# Minibinder interactions with a Bacillota methylated-DNA--protein-cysteine methyltransferase

The target was a methylated-DNA--protein-cysteine methyltransferase from Bacillota, a type of enzyme that repairs DNA by transferring an alkyl group from a damaged base to one of its own cysteines.

Target sequence: MEKIFNETYLTEIGKIAIYATESKIVKIEYVDNVVNTNNGSKLTDKAAFEINDFVHGKIKSFSVPYEAKGTDFQKKVWNALLQIPYGKTKTYSQIASEIGSPKGARAVGNACNQNPLPIIIPCHRAIHKDGSLGGYASGVDKKKYLLLIEGNKLSAGTCFCD

The starting design was a 70-residue minibinder: MKFPRSMKKAFVKEVYKELGGKVDYEKAQKEIEEILDDPDVKSYGEALKKIEKLKKEFEKEIEEEERKNQ

Predicted structure:
């Protein structure tokens, strides 16, 4: 059984839990409380500091090793998200076409909501065709914040409903 | 370990909020930053442990002040 390290972190984007093996980050989630687990690692600490630097605009990409486990379809979506450059967006329909499932925009959205590594795998860069933001793991406010940090201009049609 | 300024601000804001704003903000900021700037703190978990101890000390001070004002 592989040991999993975890710690909760207070960052500019909020409170996050980070989970890692000895060698890879495997899960990031937004949490309501910081809890001293006494089970962090150098790798979970490094990931938290990179996320904080990313949110603060100091870095545009991540150096920490990670692994996102999921179905083949989920992995196709997440790999397509990773190809979206910093400061750019794609629609769910565009992603669906790119991965060979052109009628699968709703399924792409579901895969984005199942992203085990938000921020690192940039599901915040996937939006609706009309410019509205769609869903995000901890709510639209964090997605909006990440898009604004990356210099994205939110259109007049962008939904600001929470 | 070297905490970014933005993380230090987040710690101060969170502890101040958790204490109900019942401590001197500048005092809390100074003491929290002393923990986070300490080169002997080697991990985030060590920093958290020291911050929790400090928070308990502030909670005792708040309780003492409220008891004196009864």
């Amino acid at each position: 059984m592989e040991k999993i390290f975890n710690e909760t972190y207070l960052t500019e984007i909020g409170k996050i839990a980070i989970y890692a093996t000895e060698s890879k980050i495997v899960k990031i989630e937004y949490v309501d409380n910081v809890v001293n687990t006494n089970n962090g690692s150098k790798l979970t600490d490094k990931a938290a500091f990179e996320i904080n630097d990313f949110v603060h605009g100091k870095i545009k990409s991540f150096s920490v090793p990670y692994e996102a486990k999921g179905t083949d379809f989920q992995k196709k979506v997440w790999n397509a998200l990773l190809q979206i450059p910093y400061g750019k967006t794609k629609t769910y329909s565009q992603i669906a076409s790119e991965i060979g499932s052109p009628k699968g925009a709703r399924a792409v959205g579901n895969a984005c909501n199942q992203n085990p590594l938000p921020i690192i795998i940039p599901c915040h860069r996937a939006i609706h065709k009309d410019g509205s933001l769609g869903g995000y793991a901890s709510g639209v406010d964090k997605k909006k914040y990440l898009l604004l940090i990356e210099g994205n201009k939110l259109s007049a049609g962008t939904c600001f409903c929470d | 370990m070297k905490f970014p300024r933005s993380m230090k601000k987040a710690f101060v804001k969170e502890v101040y909020k958790e204490l109900g704003g019942k401590v001197d903000y500048e005092k809390a900021q100074k003491e929290i930053e002393e923990i986070l700037d300490d080169p002997d703190v080697k991990s985030y978990g060590e920093a958290l442990k020291k911050i929790e101890k400090l928070k308990k000390e502030f909670e005792k001070e708040i309780e003492e002040e409220e008891r004196k004002n009864q």

The site on the target took in strand residues E7 to T11 and K15, loop residues E12 and V34 to N38, and a helix face carrying D45, A48, F49, N52 and H56. The binder met it with its N-terminal loop, helix 1 and helix 3. All structures and effects on binding described here came from computational prediction, not from laboratory tests.

## Around the target's L10 and D45

The first variant carried F11K in binder helix 1, where the phenylalanine had rested against the target's L10. This substitution was predicted to weaken the interaction greatly. No reliable binding pose emerged, so the lysine's contacts could not be assessed. A charged side chain was probably a poor partner for the leucine, and the starting design was kept.

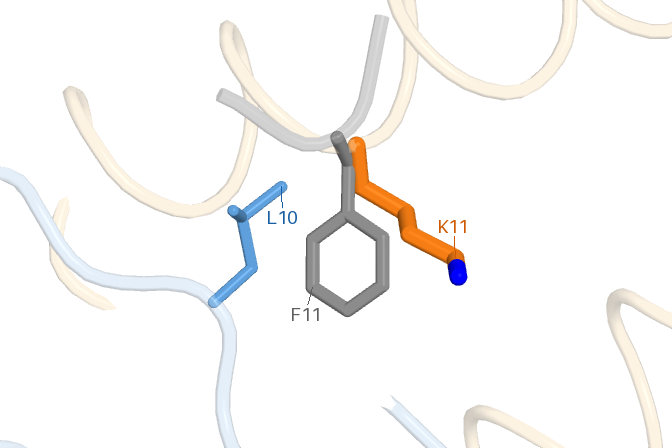
F11K near the target's L10, with the old side chain in gray, the new one in orange and target residues in blue. Throughout, dashed lines are the polar contacts of just the one model drawn; some don't hold up in repeat predictions, and the text doesn't count them.

E14S, also in helix 1, replaced a glutamate that lay against the target's L10 and K15 and formed a salt bridge with the latter. Versus the best design so far, this variant was predicted to bind about equally well. The serine still touched L10 but no longer reached K15. The salt bridge apparently contributed little, as is common for ion pairs exposed to water. E14 was retained.

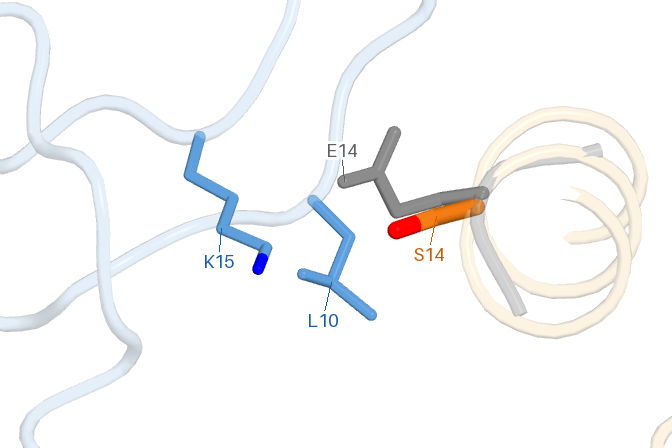
E14S with the target's L10 and K15, showing the old binder laid onto the new pose.

S43R changed a serine in the loop before binder helix 3 that only grazed the target's D45. Predicted affinity stayed roughly level. The arginine formed a salt bridge with D45, hydrogen-bonded to the backbone of target G40 and S41, and lay along S41 and K42, while binder S6 gained contact with target H56. The cost of ordering and desolvating a long, charged side chain may have offset these additions. S43R was not adopted.

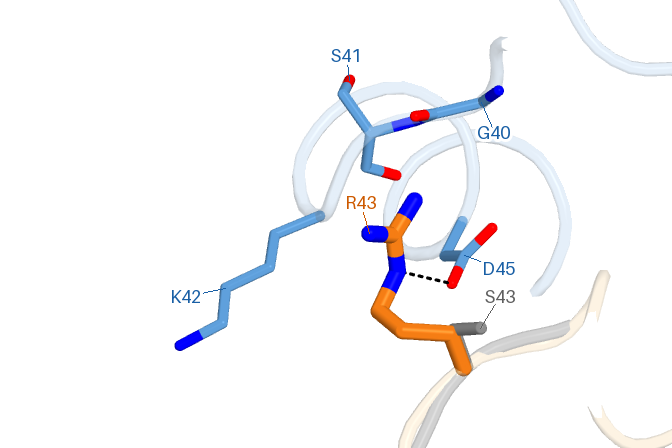
S43R with the target's G40, S41, K42 and D45.

Y44N altered a tyrosine in helix 3 that sat against the target's Y9, hydrogen-bonded to the backbone of target L10, and used its own backbone to bond with D45. The substitution left the modelled binding essentially unchanged. The asparagine touched target E7 and Y9, kept the bond to D45, and hydrogen-bonded to the backbone of T8 in place of L10. A smaller side chain could apparently serve here when it still made a polar link to the strand. The design kept Y44.

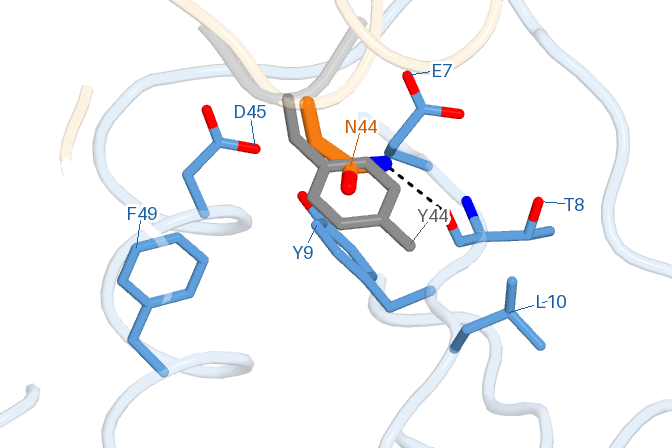
Y44N with the target's E7, T8, Y9, L10, D45 and F49.

F11Y added a hydroxyl to the helix 1 ring that leaned on the target's L10. Compared with the best design so far, still the starting one, this variant was predicted to be a far weaker binder. The tyrosine stayed against L10 and hydrogen-bonded to its backbone. Meanwhile, binder Y44 lost its own bond to that backbone and shifted toward target E7, T8 and D45.

The new hydroxyl may have displaced Y44 or been costly to bury. Together with F11K, the result suggested that position 11 needed a nonpolar side chain, and F11 stayed.

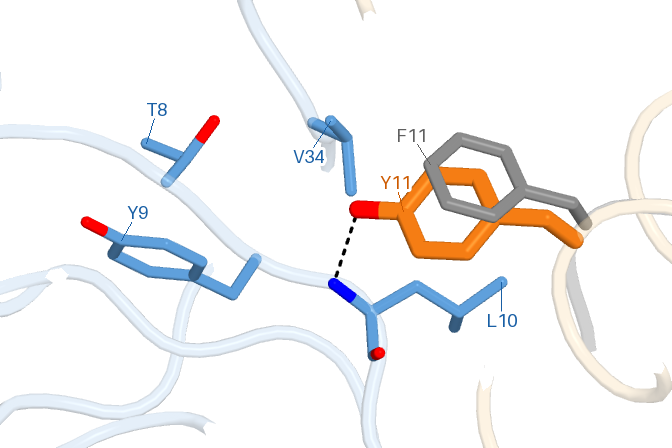
F11Y with the target's T8, Y9, L10 and V34.

## Helix 3 along the target's strand and loop

L48K replaced a helix 3 leucine that touched V34 and N36 in the target's loop. Predicted affinity rose. The lysine kept contact with V34, lay against target E7 and formed a salt bridge with it, and hydrogen-bonded to T8 and to the backbone of both T8 and V35. Elsewhere, binder E52 gained contact with target N36, and binder A10 lost contact with target L10.

Lysine probably suited this spot because its hydrocarbon stem could cover the valine while its amine reached an acid and several oxygen atoms, tying the strand and loop together. L48K was carried forward.

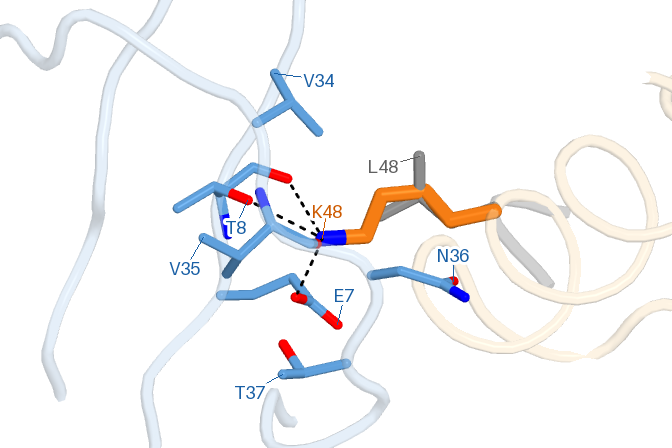
L48K with the target's E7, T8, V34, V35, N36 and T37.

G45Q put a side chain on a helix 3 glycine that had only brushed the target's E7, T37 and N38. The substitution was predicted to weaken the interaction. The glutamine met target N38 and hydrogen-bonded to the backbone of N39, but binder E52 lost contact with N36. The added bulk may have kept the helix from settling close to the loop, so the glycine was retained.

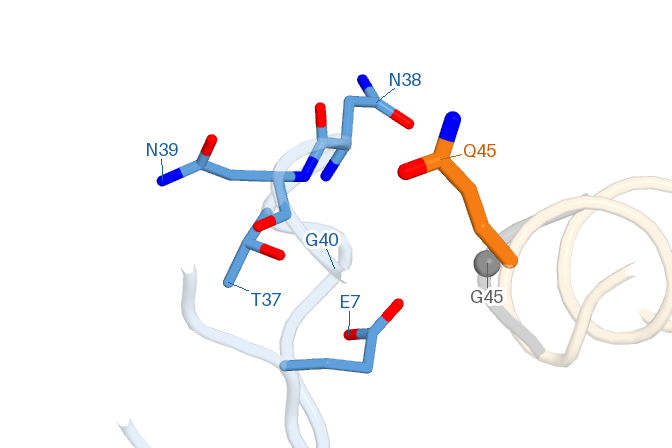
G45Q with the target's E7, T37, N38, N39 and G40.

Y44F removed the hydroxyl from the binder tyrosine that rested on target Y9 and bonded to the backbone of L10. Versus the best design so far, the variant was expected to bind far more weakly. The phenylalanine touched target Y9 and F49 and kept the backbone bond to D45, but its side chain could not hydrogen-bond to the strand. Binder E52 also lost contact with N36.

Since asparagine had been tolerated here in the starting design, the polar link to the strand seemed to matter more than the aromatic ring. Y44 stayed.

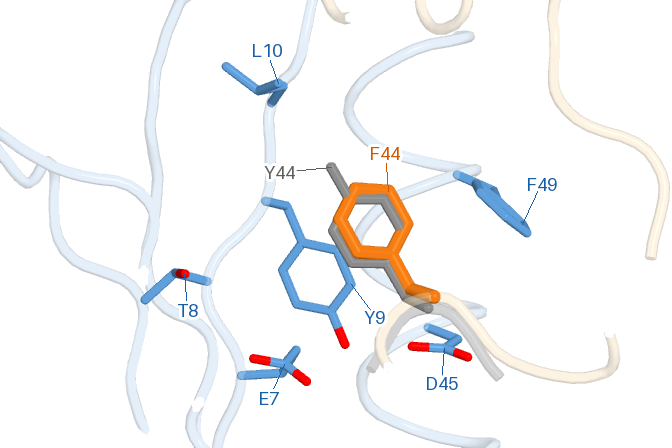
Y44F with the target's E7, T8, Y9, L10, D45 and F49.

E52F, farther along helix 3, replaced a glutamate that touched the target's N36. Computed affinity went up. The phenylalanine spread across target V34, V35 and N36. Its ring probably shielded the valines from water in a way that a carboxylate could not. E52F joined L48K in the best design so far.

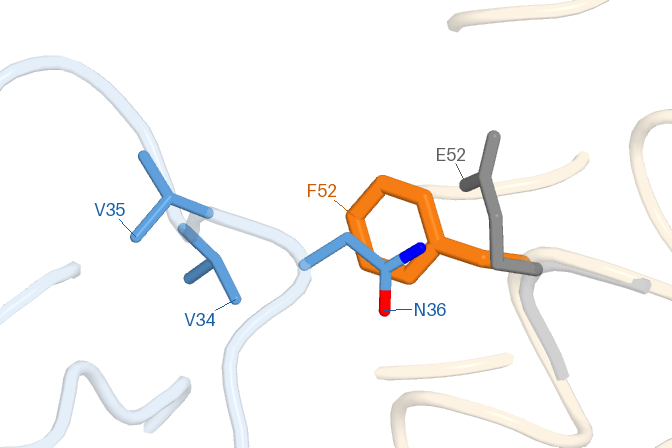
E52F with the target's V34, V35 and N36.

E46D shortened a helix 3 glutamate that had only marginal contact with the target's N38. The substitution made no real difference to predicted binding. The aspartate remained just as marginal, and binder K49 lost contact with N38. Position 46 probably lay too far toward the edge of the interface for its length to matter, and E46 was kept.

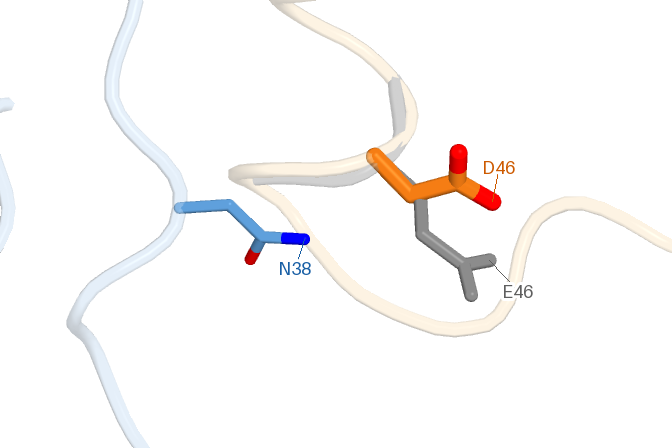
E46D with the target's N38.

## Around the target's F49 and Y9

F3M changed a phenylalanine in the binder's N-terminal loop that lay on the target's F49. Against the best design so far, this variant was predicted to be a comparable binder. The methionine covered F49 as well, suggesting that a flexible nonpolar chain could stand in for the ring.

Elsewhere, the backbone of binder E46 gained a hydrogen bond to target N38, while binder M1, M7 and F52 lost contact with target D45, A48 and V35, respectively. F3M was not carried forward.

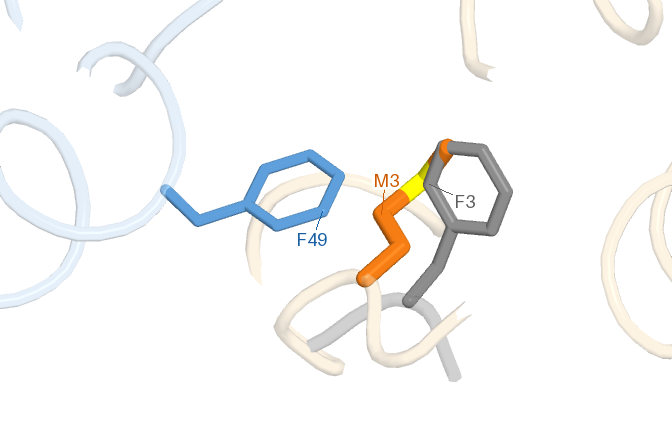
F3M with the target's F49.

Y44F was tried again, now with F52 in the binder. The tyrosine had still been resting on target Y9 and bonding to the backbone of L10. Predicted affinity dropped. As before, the phenylalanine touched target Y9 and F49 and kept the backbone bond to D45 but had no polar link to the strand, which was the likely cause. Binder M7 and K49 also lost contact with target A48 and N38, respectively. The tyrosine was kept.

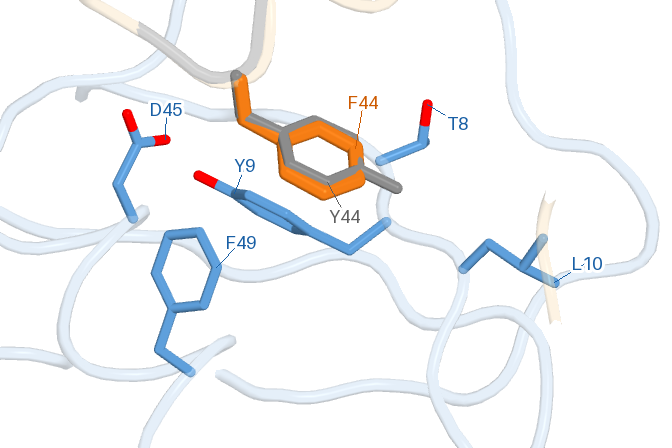
Y44F in the design carrying F52, with the target's T8, Y9, L10, D45 and F49.

## The target's loop from V34 to N38

K49F replaced a lysine in binder helix 3 that lay against the target's N38. The substitution weakened the modelled interaction. The new ring only skimmed target N36, and binder F52 lost contact with V35. An aromatic group may have been poorly matched to this asparagine-rich part of the loop. The lost contacts alone did not explain the result, since each had also disappeared in a variant with unchanged predicted binding. K49 stayed.

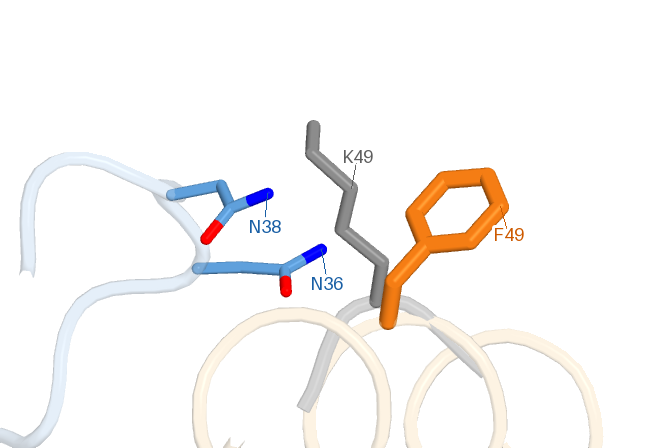
Binder substitution K49F with the target's N36 and N38.

K48V exchanged the binder lysine that touched target V34, paired with E7 and hydrogen-bonded to T8 and V35. Versus the best design so far, the variant was predicted to be a much weaker binder. The valine made no consistent contact with the target. Binder F52 lost contact with V35, and Y44 picked up contact with E7.

Valine was apparently too short to reach the loop as leucine had, and it could make none of the lysine's polar bonds. K48 was retained.

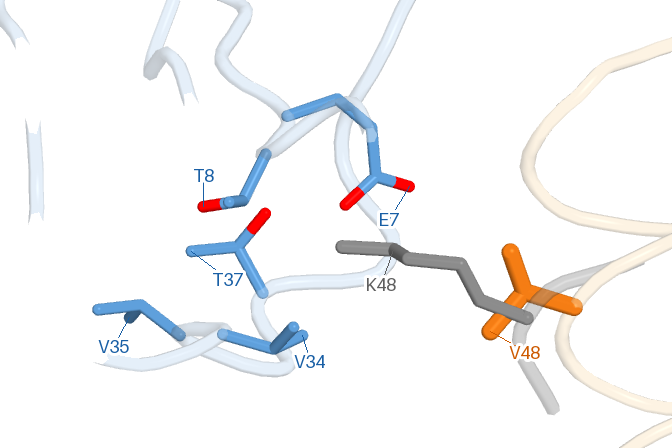
K48V with the target's E7, T8, V34, V35 and T37.

## The binder's N-terminal region and the start of helix 3

A10L enlarged a helix 1 alanine that had touched the target's L10 in the starting design but lost that contact when L48K came in. Predicted affinity increased. The new leucine reached target L10, T11 and E12, although binder M7 lost contact with A48. The larger nonpolar side chain probably filled space that alanine had left open beside the end of the strand. A10L was carried forward along with L48K and E52F.

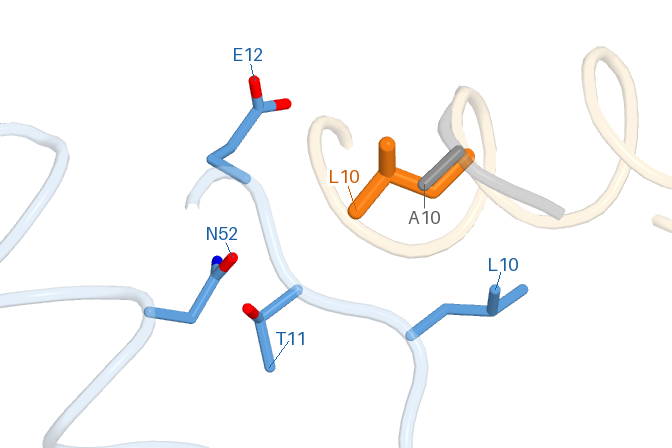
Binder substitution A10L with the target's L10, T11, E12 and N52.

M1I changed the binder's first residue, which lay against the target's D45 and F49. The substitution left predicted binding about where it was. The isoleucine kept the contact with F49 but not with D45, suggesting that nonpolar cover for the ring was the more useful part of this position's role. M1 was kept.

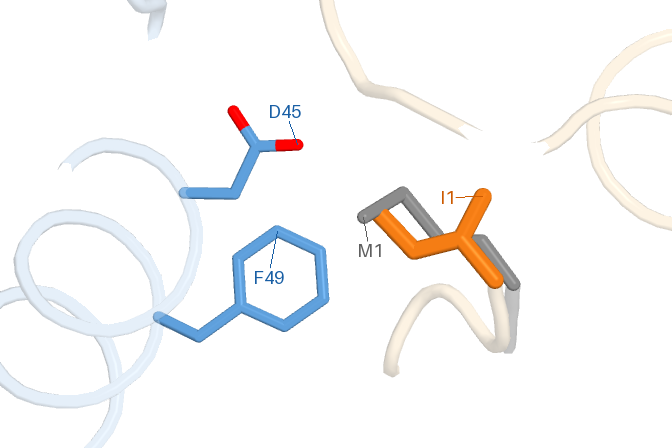
M1I with the target's D45 and F49.

Y44F was also tested in the design carrying A10L, where the tyrosine still met target Y9 and bonded to the backbone of L10. Compared with the best design so far, the variant was expected to bind more weakly. The phenylalanine again touched target Y9 and F49 and kept the backbone bond to D45. No other binder residue lost a contact this time, which pointed more directly to the missing hydroxyl as the cause. Y44 stayed.

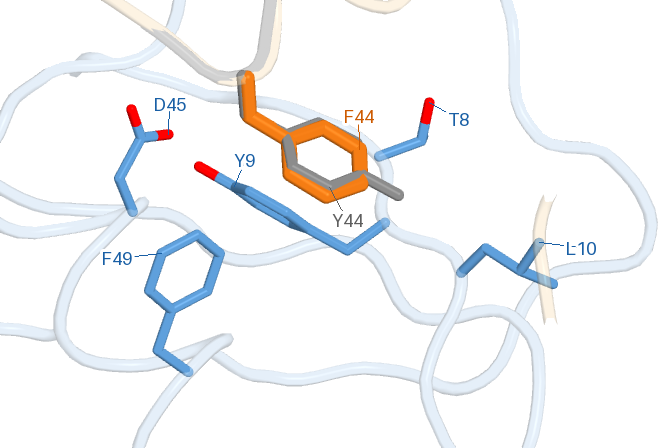
Y44F in the design carrying A10L, with the target's T8, Y9, L10, D45 and F49.

M7F replaced a helix 1 methionine that sat against the target's F49 and N52. Computed affinity fell. The phenylalanine touched the same residues, but binder F11 lost contact with target L10. The rigid ring may have fitted less easily than the flexible methionine and pushed its neighbor out of place. M7 was retained.

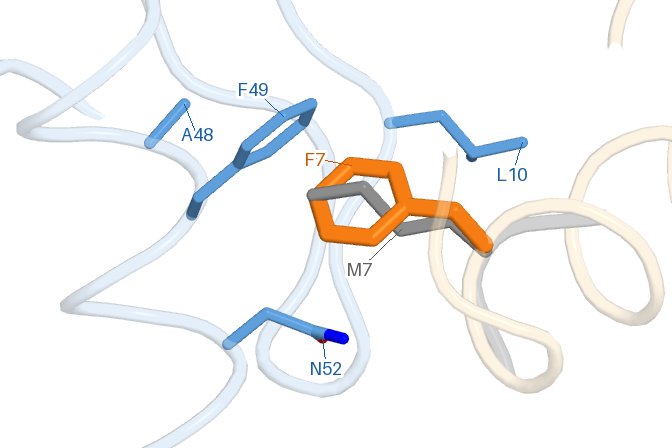
M7F with the target's L10, A48, F49 and N52.

E46H changed the helix 3 glutamate that only brushed the target's N38. The substitution had no appreciable effect on predicted binding. The histidine likewise made only glancing contact with N38, and binder F52 lost contact with V35. As with E46D, the position seemed too peripheral for its chemistry to count for much, and E46H was not adopted.

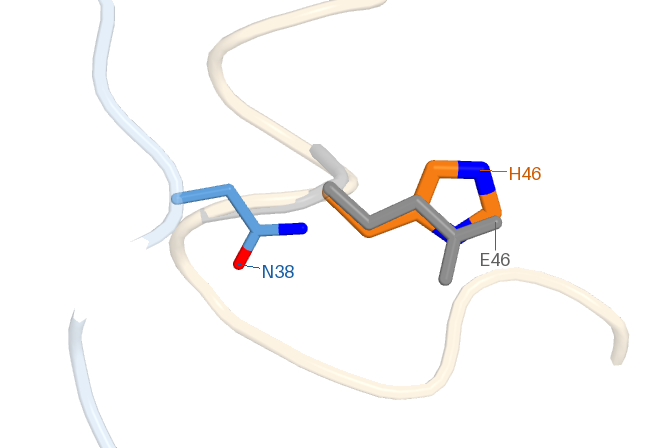
E46H with the target's N38.

## The resulting complex

The best design overall combined A10L, L48K and E52F. It was predicted to bind far better than the starting design, and its interface was modelled with confidence.

Final sequence: MKFPRSMKKLFVKEVYKELGGKVDYEKAQKEIEEILDDPDVKSYGEAKKKIFKLKKEFEKEIEEEERKNQ

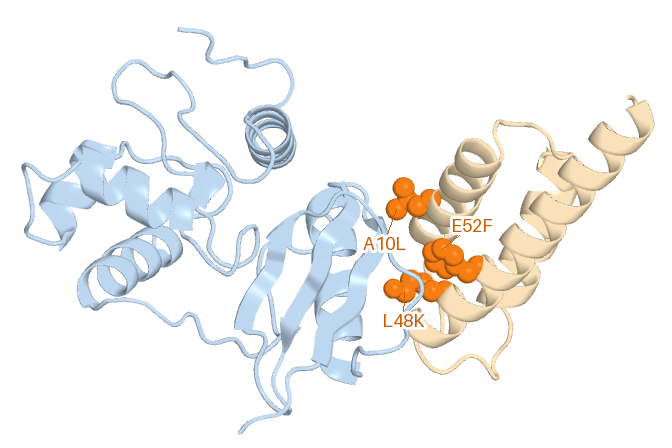
The whole final complex, with the target in pale blue, the binder in pale orange and the side chains that differ from the start as orange spheres.

## What the target wanted from a binder

The predictions favored polar links from binder helix 3 to the target's strand. Position 48 did best with lysine, which reached target E7, T8 and the loop backbone. Position 44 needed a side chain able to hydrogen-bond to the strand's backbone, either tyrosine or, in the starting design, asparagine.

Around these links, the predictions favored nonpolar cover. Binder F52 lay over the loop near target V35, and binder L10 and F11 lay against the target's L10. The target's F49 was covered by binder M1, F3, P4 and M7, with nonpolar alternatives tolerated at positions 1 and 3.

The binder substitutions to avoid, by these predictions, were lysine or tyrosine at position 11, valine at 48, glutamine in place of G45, and phenylalanine at 7, 44 or 49. The changes tried at positions 14, 43 and 46 made little predicted difference, even when they removed or added a salt bridge.